The target is a universal stress protein from Noviherbaspirillum.

Target sequence: MNAGPARFRTLLVPVDGSPLSDKALAAAIAFAQPLHAKVIALAVAEPYPESLAPVSEEFNDRAMARARGHVGQAERLLHEAGLTCDGYCVASYEPHREILDTARRLGSDAIFIGLHGGDPLGRFFFGSQAQKVLAYSPVPVMVLR

Starting minibinder sequence: SKVLFEEEIGEFRVVARIREDADDNERDAIVEGWKGDDVLFAIIGYAEAVKSAFEAVKEVLEIYREQGVNLDFFDADDFTFVPVEEEEQ

Predicted starting complex, target first:
């Protein structure tokens, strides 16, 4: 039954509280409302490198708490926009892998990410994780400036 | 690059392109949303998804135009989303 009219039915938005992810979320809302798409908000908490500090648990707890906050705010905005949404938080040293894995598991058919700075679309100035999403995504990636 | 699809919707122009210098039978594809001389967004993917991405962008822009909704929030300078409830506090 995926032969319906809209290809962009489930949109994945990585959120991290940055202006770039805020722009990606705003674009996802703008696309989802006319298309009646579901939006999935994903925050990836990067753990403190275990090799560098023996007291990583407090850092990891705070990173996860921040990630939950970002998802909670995204869910509130998506709900206020009248959209079906789900939010996920996960710890990972490789955010790009988790973004791609979540898109596959949940059947997302597009990923929304913001551009680094105000650079033209003809040159990549993404962080290393965004570059890997673009390189490996099996679904379209919406990029915004 | 080769233009596959192009359409104007109100003040916006949507252009789907494919990059021809990839390996045999492999194409990098992009759908660009333009306003004037500015590219506001792009959708990047493989060629087999480019048509559906182009149609999705077109549908979104046509619906907003038909509803008379202001599309300024697509502008790069105006694309900041601020939750209303936080401003009311």
């Amino acid at each position: 039954m995926n032969a319906g009219p809209a290809r962009f039915r489930t949109l994945l938005v990585p959120v991290d509280g940055s202006p770039l992810s805020d722009k990606a979320l705003a674009a996802a809302i703008a696309f989802a409302q006319p298309l009646h798409a579901k939006v999935i908000a994903l925050a990836v908490a990067e753990p403190y490198p275990e090799s560098l500090a023996p007291v990583s648990e407090e850092f990891n707890d705070r990173a996860m708490a921040r990630a939950r906050g970002h998802v909670g705010q995204a869910e509130r905005l998506l709900h206020e926009a009248g959209l079906t949404c789900d939010g996920y938080c996960v710890a990972s040293y490789e955010p790009h892998r988790e973004i791609l894995d979540t898109a596959r598991r949940l059947g997302s058919d597009a990923i929304f990410i913001g551009l680094h700075g105000g650079d033209p679309l003809g040159r990549f100035f993404f962080g290393s994780q965004a570059q890997k999403v673009l390189a490996y995504s099996p679904v379209p990636v919406m990029v915004l400036r | 690059s080769k233009v596959l699809f192009e359409e104007e919707i109100g003040e916006f122009r949507v252009v789907a392109r494919i990059r021809e210098d990839a390996d045999d039978n492999e194409r990098d594809a992009i759908v660009e949303g333009w306003k004037g001389d500015d590219v506001l967004f792009a959708i990047i993917g493989y060629a087999e998804a480019v048509k559906s991405a182009f149609e999705a962008v077109k549908e979104v822009l046509e619906i907003y135009r038909e509803q008379g909704v202001n599309l300024d929030f697509f502008d790069a300078d105006d694309f900041t989303f601020v939750p209303v409830e936080e401003e009311e506090q």

Every structure here is computed rather than measured, as is each verdict on whether a mutation strengthens, weakens or maintains binding.

## Design 1

How do S52L and A56S, both in the binder's helix, affect the starting design?

Result: The pair is expected to enhance affinity and becomes the running best. Ser52 has no stable contact, whereas Leu52 rests against target Ala6, Arg7 and Phe8. Ser56 keeps alanine's packing on Phe8 and adds a hydrogen bond to its backbone. A larger nonpolar side chain and a small polar one may both help hold this target loop, though the pose also shifts.

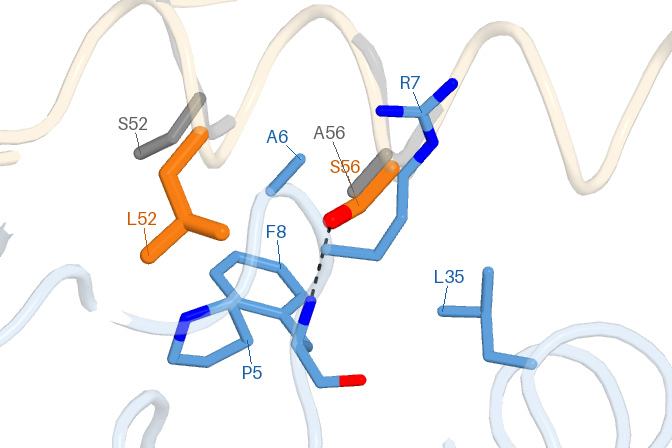
S52L and A56S near target Ala6, Arg7 and Phe8, with old side chains gray, new ones orange and target residues blue. These views use one predicted model apiece and draw its polar contacts as dashes; the text goes by what most predictions agree on, which may be fewer bonds.

## Design 2

What happens when the running best takes Y46N in a loop and Y64F in the helix?

Result: Affinity is expected to fall sharply, and neither mutation is kept. Phe64 still packs against target Ala30 and Pro34 and adds Phe31, but without tyrosine's hydroxyl it loses the hydrogen bond to the Ala30 backbone. Asn46 gives up a faint contact with target Ser137 and Pro138. The missing hydroxyl is a plausible cause, but the pose moves too, costing binder Leu52, Val57 and Val60 some packing.

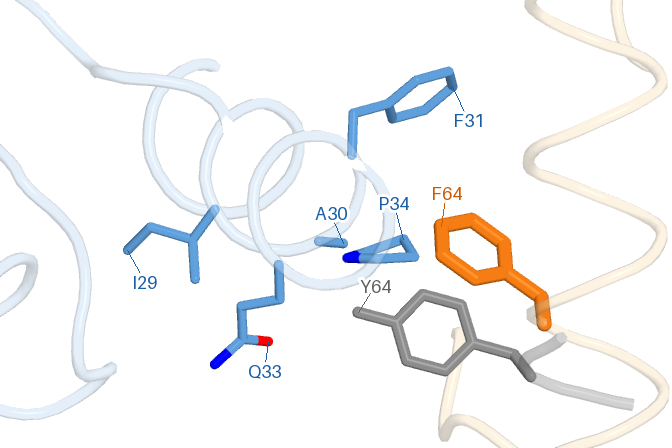
Y64F beside target Ala30, Phe31 and Pro34.

## Design 3

How does the binder fare with R27H in a loop and E32L in a strand?

Result: These mutations are expected to hurt badly and are dropped. Arg27 hydrogen-bonds to the backbone of target Leu134 and Ser137; the shorter His27 keeps only the Leu134 bond and leans on Ala135. Uncharged Leu32 cannot form the salt bridge that Glu32 makes with target Arg123. Either loss could matter, as could the reduced packing of binder Ile43 and Leu52 in the shifted pose.

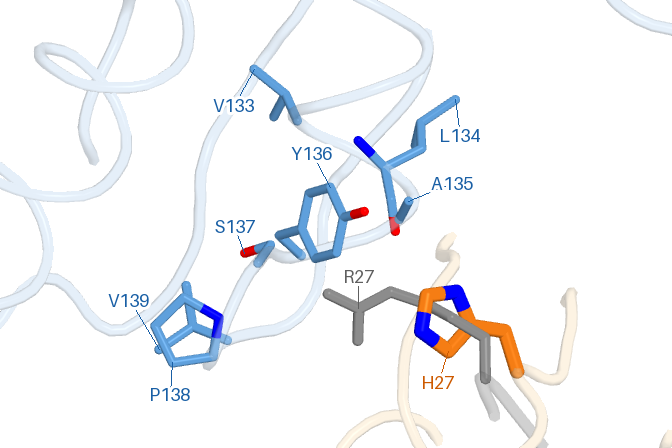
R27H near target Leu134, Ala135 and Ser137.

## Design 4

What about R27Q, paired with A53I in the helix?

Result: The combination is expected to reduce affinity, so the running best stands. Gln27 retains only the hydrogen bond to the backbone of target Ser137. Ile53 packs on target Pro140 instead of Phe8, while binder Ile43 and Ala49 lose Pro140 and Leu52 loses Phe8. The bulkier isoleucine may displace its neighbors, but its effect cannot be separated from glutamine's.

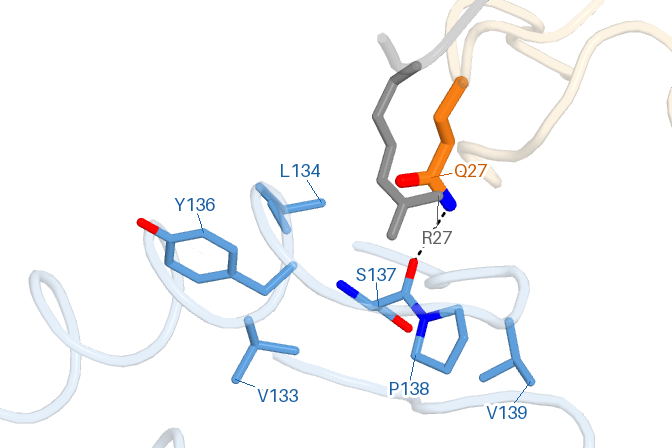
R27Q near target Leu134 and Ser137.

## Design 5

What follows from R27K together with A49Q in the helix?

Result: This pair is expected to help, and it joins S52L and A56S in the new running best. Lys27 hydrogen-bonds to the backbone of target Leu134, Ala135 and Ser137, adding Ala135 to arginine's partners. An amino group suits the exposed carbonyls at the end of a helix. Gln49 keeps alanine's contact with target Pro140, extends to Val139 and hydrogen-bonds to the Pro138 backbone. Either mutation, or both, could supply the gain.

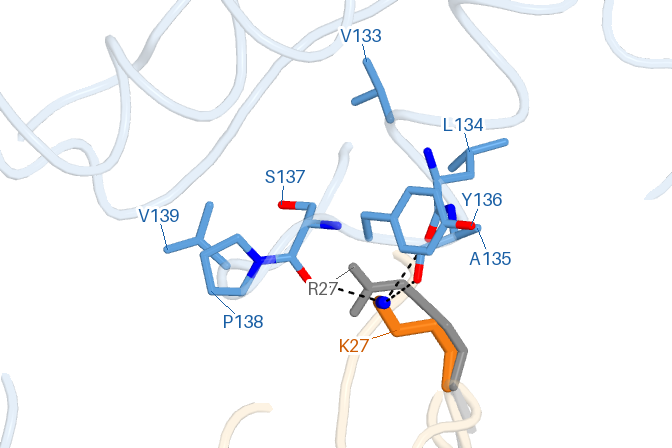
R27K beside target Leu134, Ala135 and Ser137.

## Design 6

How do F41V, in the strand facing the target, and F73P, in a loop, change the picture?

Result: A large loss of affinity is expected, and both are discarded. Val41 still touches target Met142, but Pro73 loses the packing of Phe73 against target Ala26 and Ala30. In the shifted pose, binder Glu55 also lets go of target Arg7. Removing two aromatic rings probably leaves the nonpolar surface poorly covered, and proline may also reshape the loop.

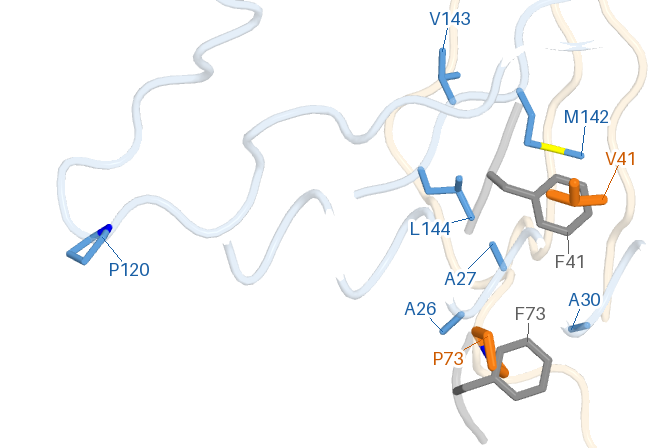
F41V and F73P with target Ala26, Ala30 and Met142.

## Design 7

What is the effect of A42T in that strand and V57A in the helix?

Result: Affinity is expected to hold steady, and the running best is retained. Thr42 keeps the backbone hydrogen bond to target Val143, which needs no particular side chain. Ala57 still reaches target Phe31 despite being smaller. Preserving both contacts may be why the shift in pose costs little.

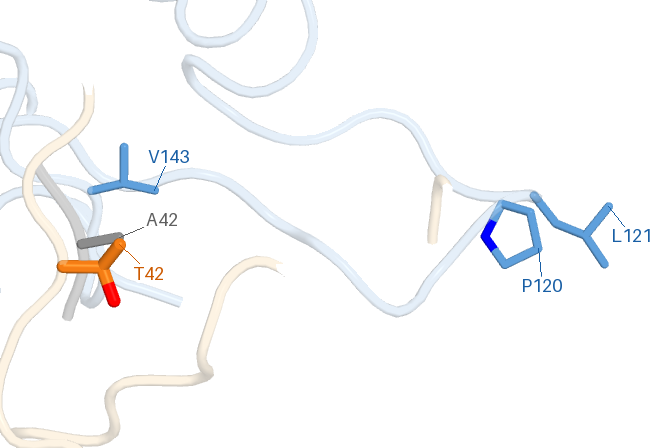
A42T near target Pro120, Leu121 and Val143.

## Design 8

Where do I44L in the same strand and L61A in the helix leave the binder?

Result: They are expected neither to help nor to hurt, and are not adopted. Leu44 preserves the backbone hydrogen bond to target Val141 and the packing on Val143, and also touches Leu134. The two similarly sized nonpolar residues seem interchangeable here. Position 61 has no lasting target contact in either form.

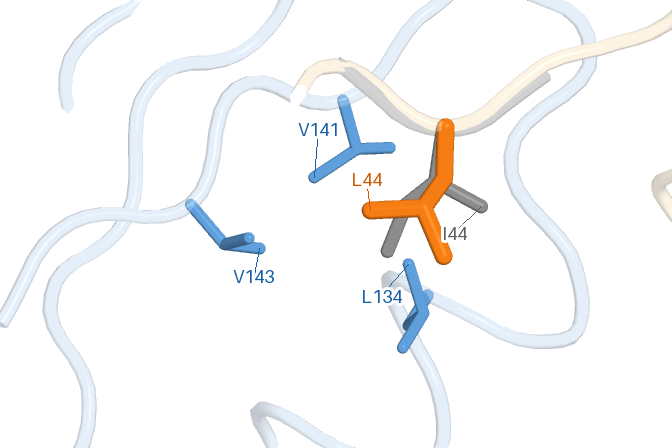
I44L with target Leu134, Val141 and Val143.

## Design 9

And if I44L is combined with N25D in a loop?

Result: No real change in affinity is expected, so the running best stays. Leu44 reproduces isoleucine's contacts with target Val141 and Val143, this time without reaching Leu134. Neither Asn25 nor Asp25 steadily engages the target, which may be why the added charge is tolerated.

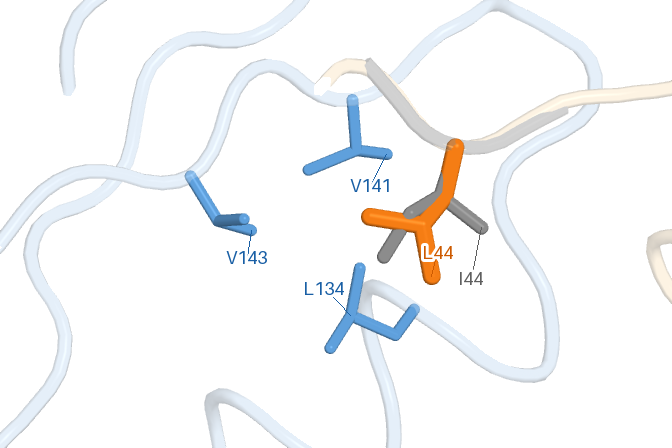
I44L beside target Leu134, Val141 and Val143.

## Design 10

What does N25D do alongside K35R in a strand?

Result: The pair is expected to leave affinity about the same and is set aside. Neither position makes a stable target contact before or after, and arginine preserves lysine's charge. Binder Phe74 loses its packing on target Ala27 and Leu144, apparently at little cost.

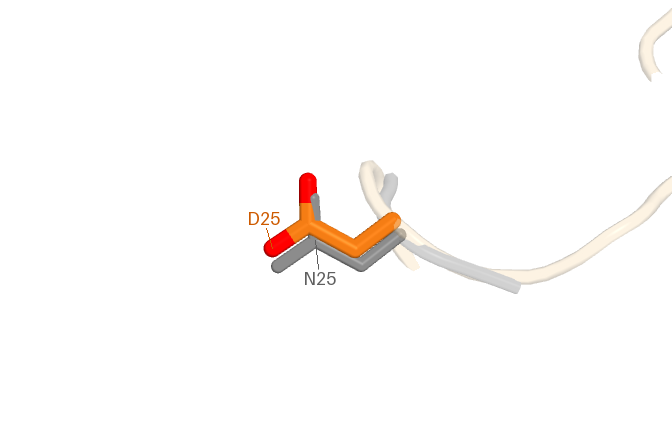
N25D, with no target residue close enough to be drawn.

## Design 11

How does the running best respond to E32Y and Q49M?

Result: Similar affinity is expected, and neither is carried forward. In the running best, Glu32 only grazes target Leu121, so Tyr32 has little to lose. Met49 still packs on target Val139 and Pro140 but lacks glutamine's hydrogen bond to Pro138. That bond appears dispensable, perhaps because a long side chain covers the same surface.

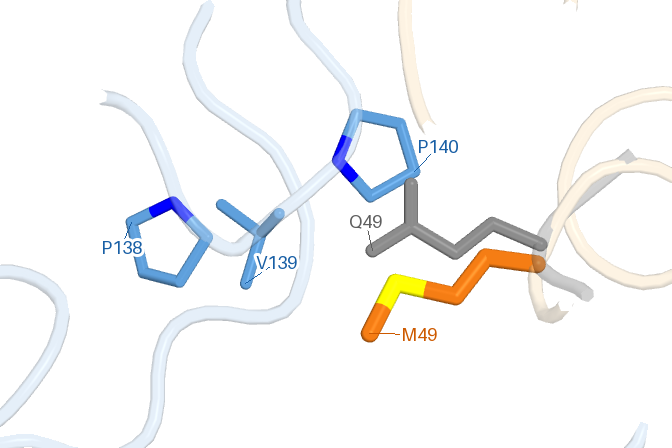
Q49M against target Pro138, Val139 and Pro140.

## Design 12

What comes of E32Q with the loop mutation F74V?

Result: Binding is expected to stay much as it is, and so does the running best. Gln32 makes no steady contact. Phe74 packs against target Ala27, Phe31 and Leu144, whereas the smaller Val74 merely brushes Leu144 and Arg145. The contacts do not explain why losing this ring costs so little.

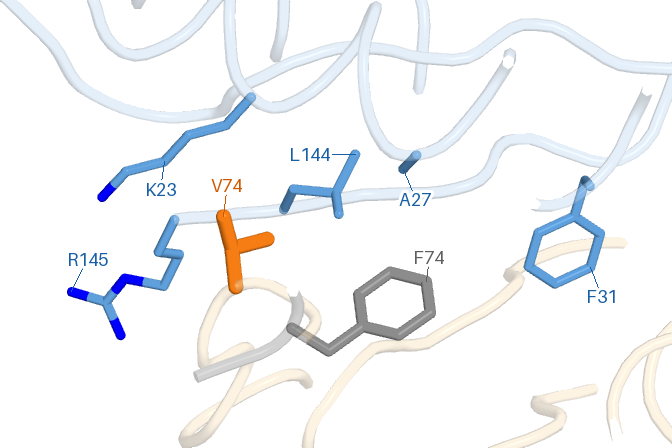
F74V near target Ala27, Phe31, Leu144 and Arg145.

## Design 13

What if E32Q accompanies I44L instead?

Result: The expected effect is neutral, and the pair is not kept. Gln32 loses the faint touch on target Leu121, while Leu44 maintains the contacts with Val141 and Val143. As the pose shifts, binder Asp78 gains a backbone hydrogen bond to target Arg145, with no evident benefit.

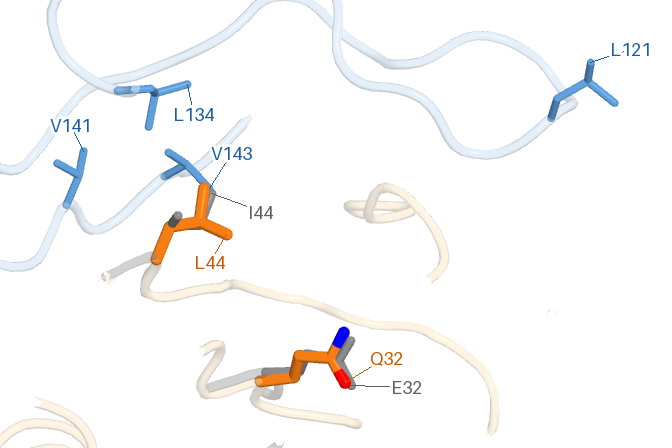
I44L and E32Q with target Leu121, Val141 and Val143.

## Design 14

How do K27P and the strand mutation L40V play out?

Result: Affinity is expected to be roughly preserved, leaving the running best in place. Proline has no hydrogen bond donor, so all of lysine's bonds vanish and Pro27 only skims target Leu134 and Ala135. Val40 loses a marginal contact with target Leu144 and Arg145. Lysine's bonds therefore seem optional, which cautions against blaming position 27 alone for designs 3 and 4.

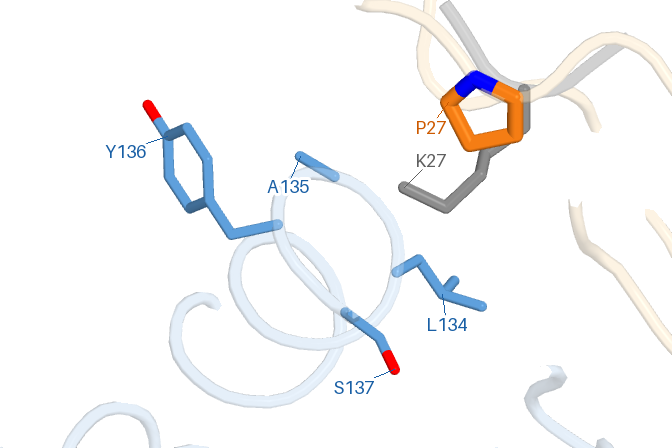
K27P near target Leu134, Ala135 and Ser137.

## Design 15

What happens when K27P is paired with F74D?

Result: Little difference in affinity is expected, and the running best continues. Pro27 scarcely reaches target Leu134, and the charged Asp74 gives up all of phenylalanine's packing. Binder Phe73 trades target Ala30 for Leu144, which may partly compensate, but the contacts leave this tolerance largely unexplained.

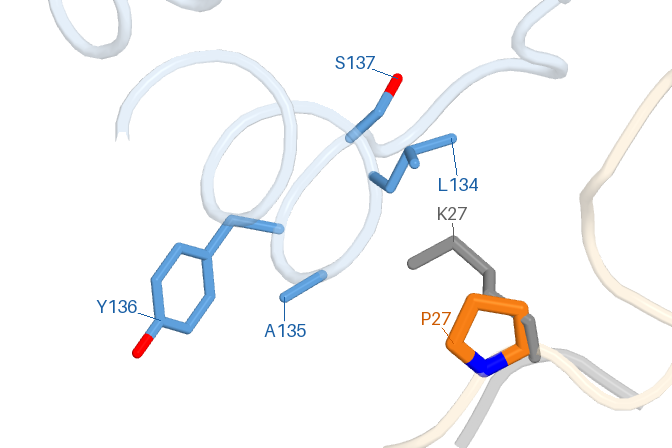
K27P beside target Leu134, Ala135, Tyr136 and Ser137.

## Design 16

What do F41R and I43H, both in the strand facing the target, do?

Result: They are expected to hurt severely and are rejected. In the running best, Phe41 packs on target Met142, and Ile43 on Phe8, Pro140 and Met142. The mutant yields no reliable bound structure, so its contacts are unknown. A charged and a polar side chain probably fit poorly into this nonpolar patch.

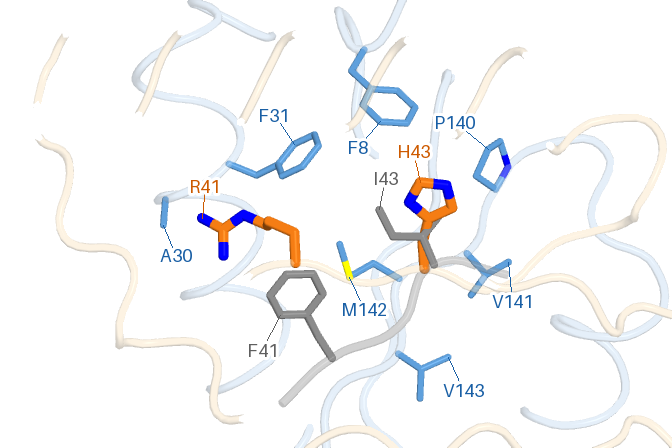
F41R and I43H near target Phe8, Pro140 and Met142.

## What the target wants

The best overall is design 5, carrying R27K, A49Q, S52L and A56S. It is expected to bind more tightly than the starting design, with a confidently predicted interface.

Final sequence: SKVLFEEEIGEFRVVARIREDADDNEKDAIVEGWKGDDVLFAIIGYAEQVKLAFESVKEVLEIYREQGVNLDFFDADDFTFVPVEEEEQ

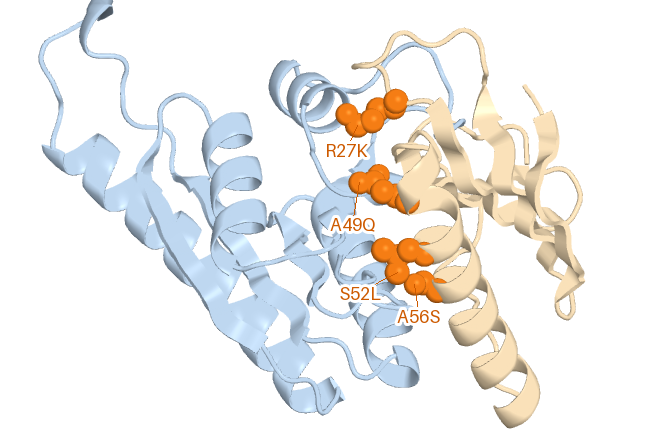
The final complex, with the target pale blue, the binder pale orange and side chains that differ from the start as orange spheres.

The predictions favor a binder strand that pairs with target Val141 and Val143 through the backbone at positions 44 and 42. They favor nonpolar Phe41 and Ile43 over target Met142, and either isoleucine or leucine at 44.

Along the binder's helix, they favor nonpolar Leu52 with small, polar Ser56 at target Phe8, and a long side chain at 49 over Val139 and Pro140. Binder Val57, Val60 and Ile63 cover the target patch formed by Phe31, Pro34 and Leu35, while Tyr64 and Phe73 bring aromatic rings to Ala30. Binder positions 27 and 74 contact the target but tolerate substantial change.

The changes to avoid are polar residues at 41 and 43, loss of the rings at 41 and 73, removal of the Tyr64 hydroxyl and possibly extra bulk at 53. Each warning comes from paired mutations, so the share of any single one remains uncertain.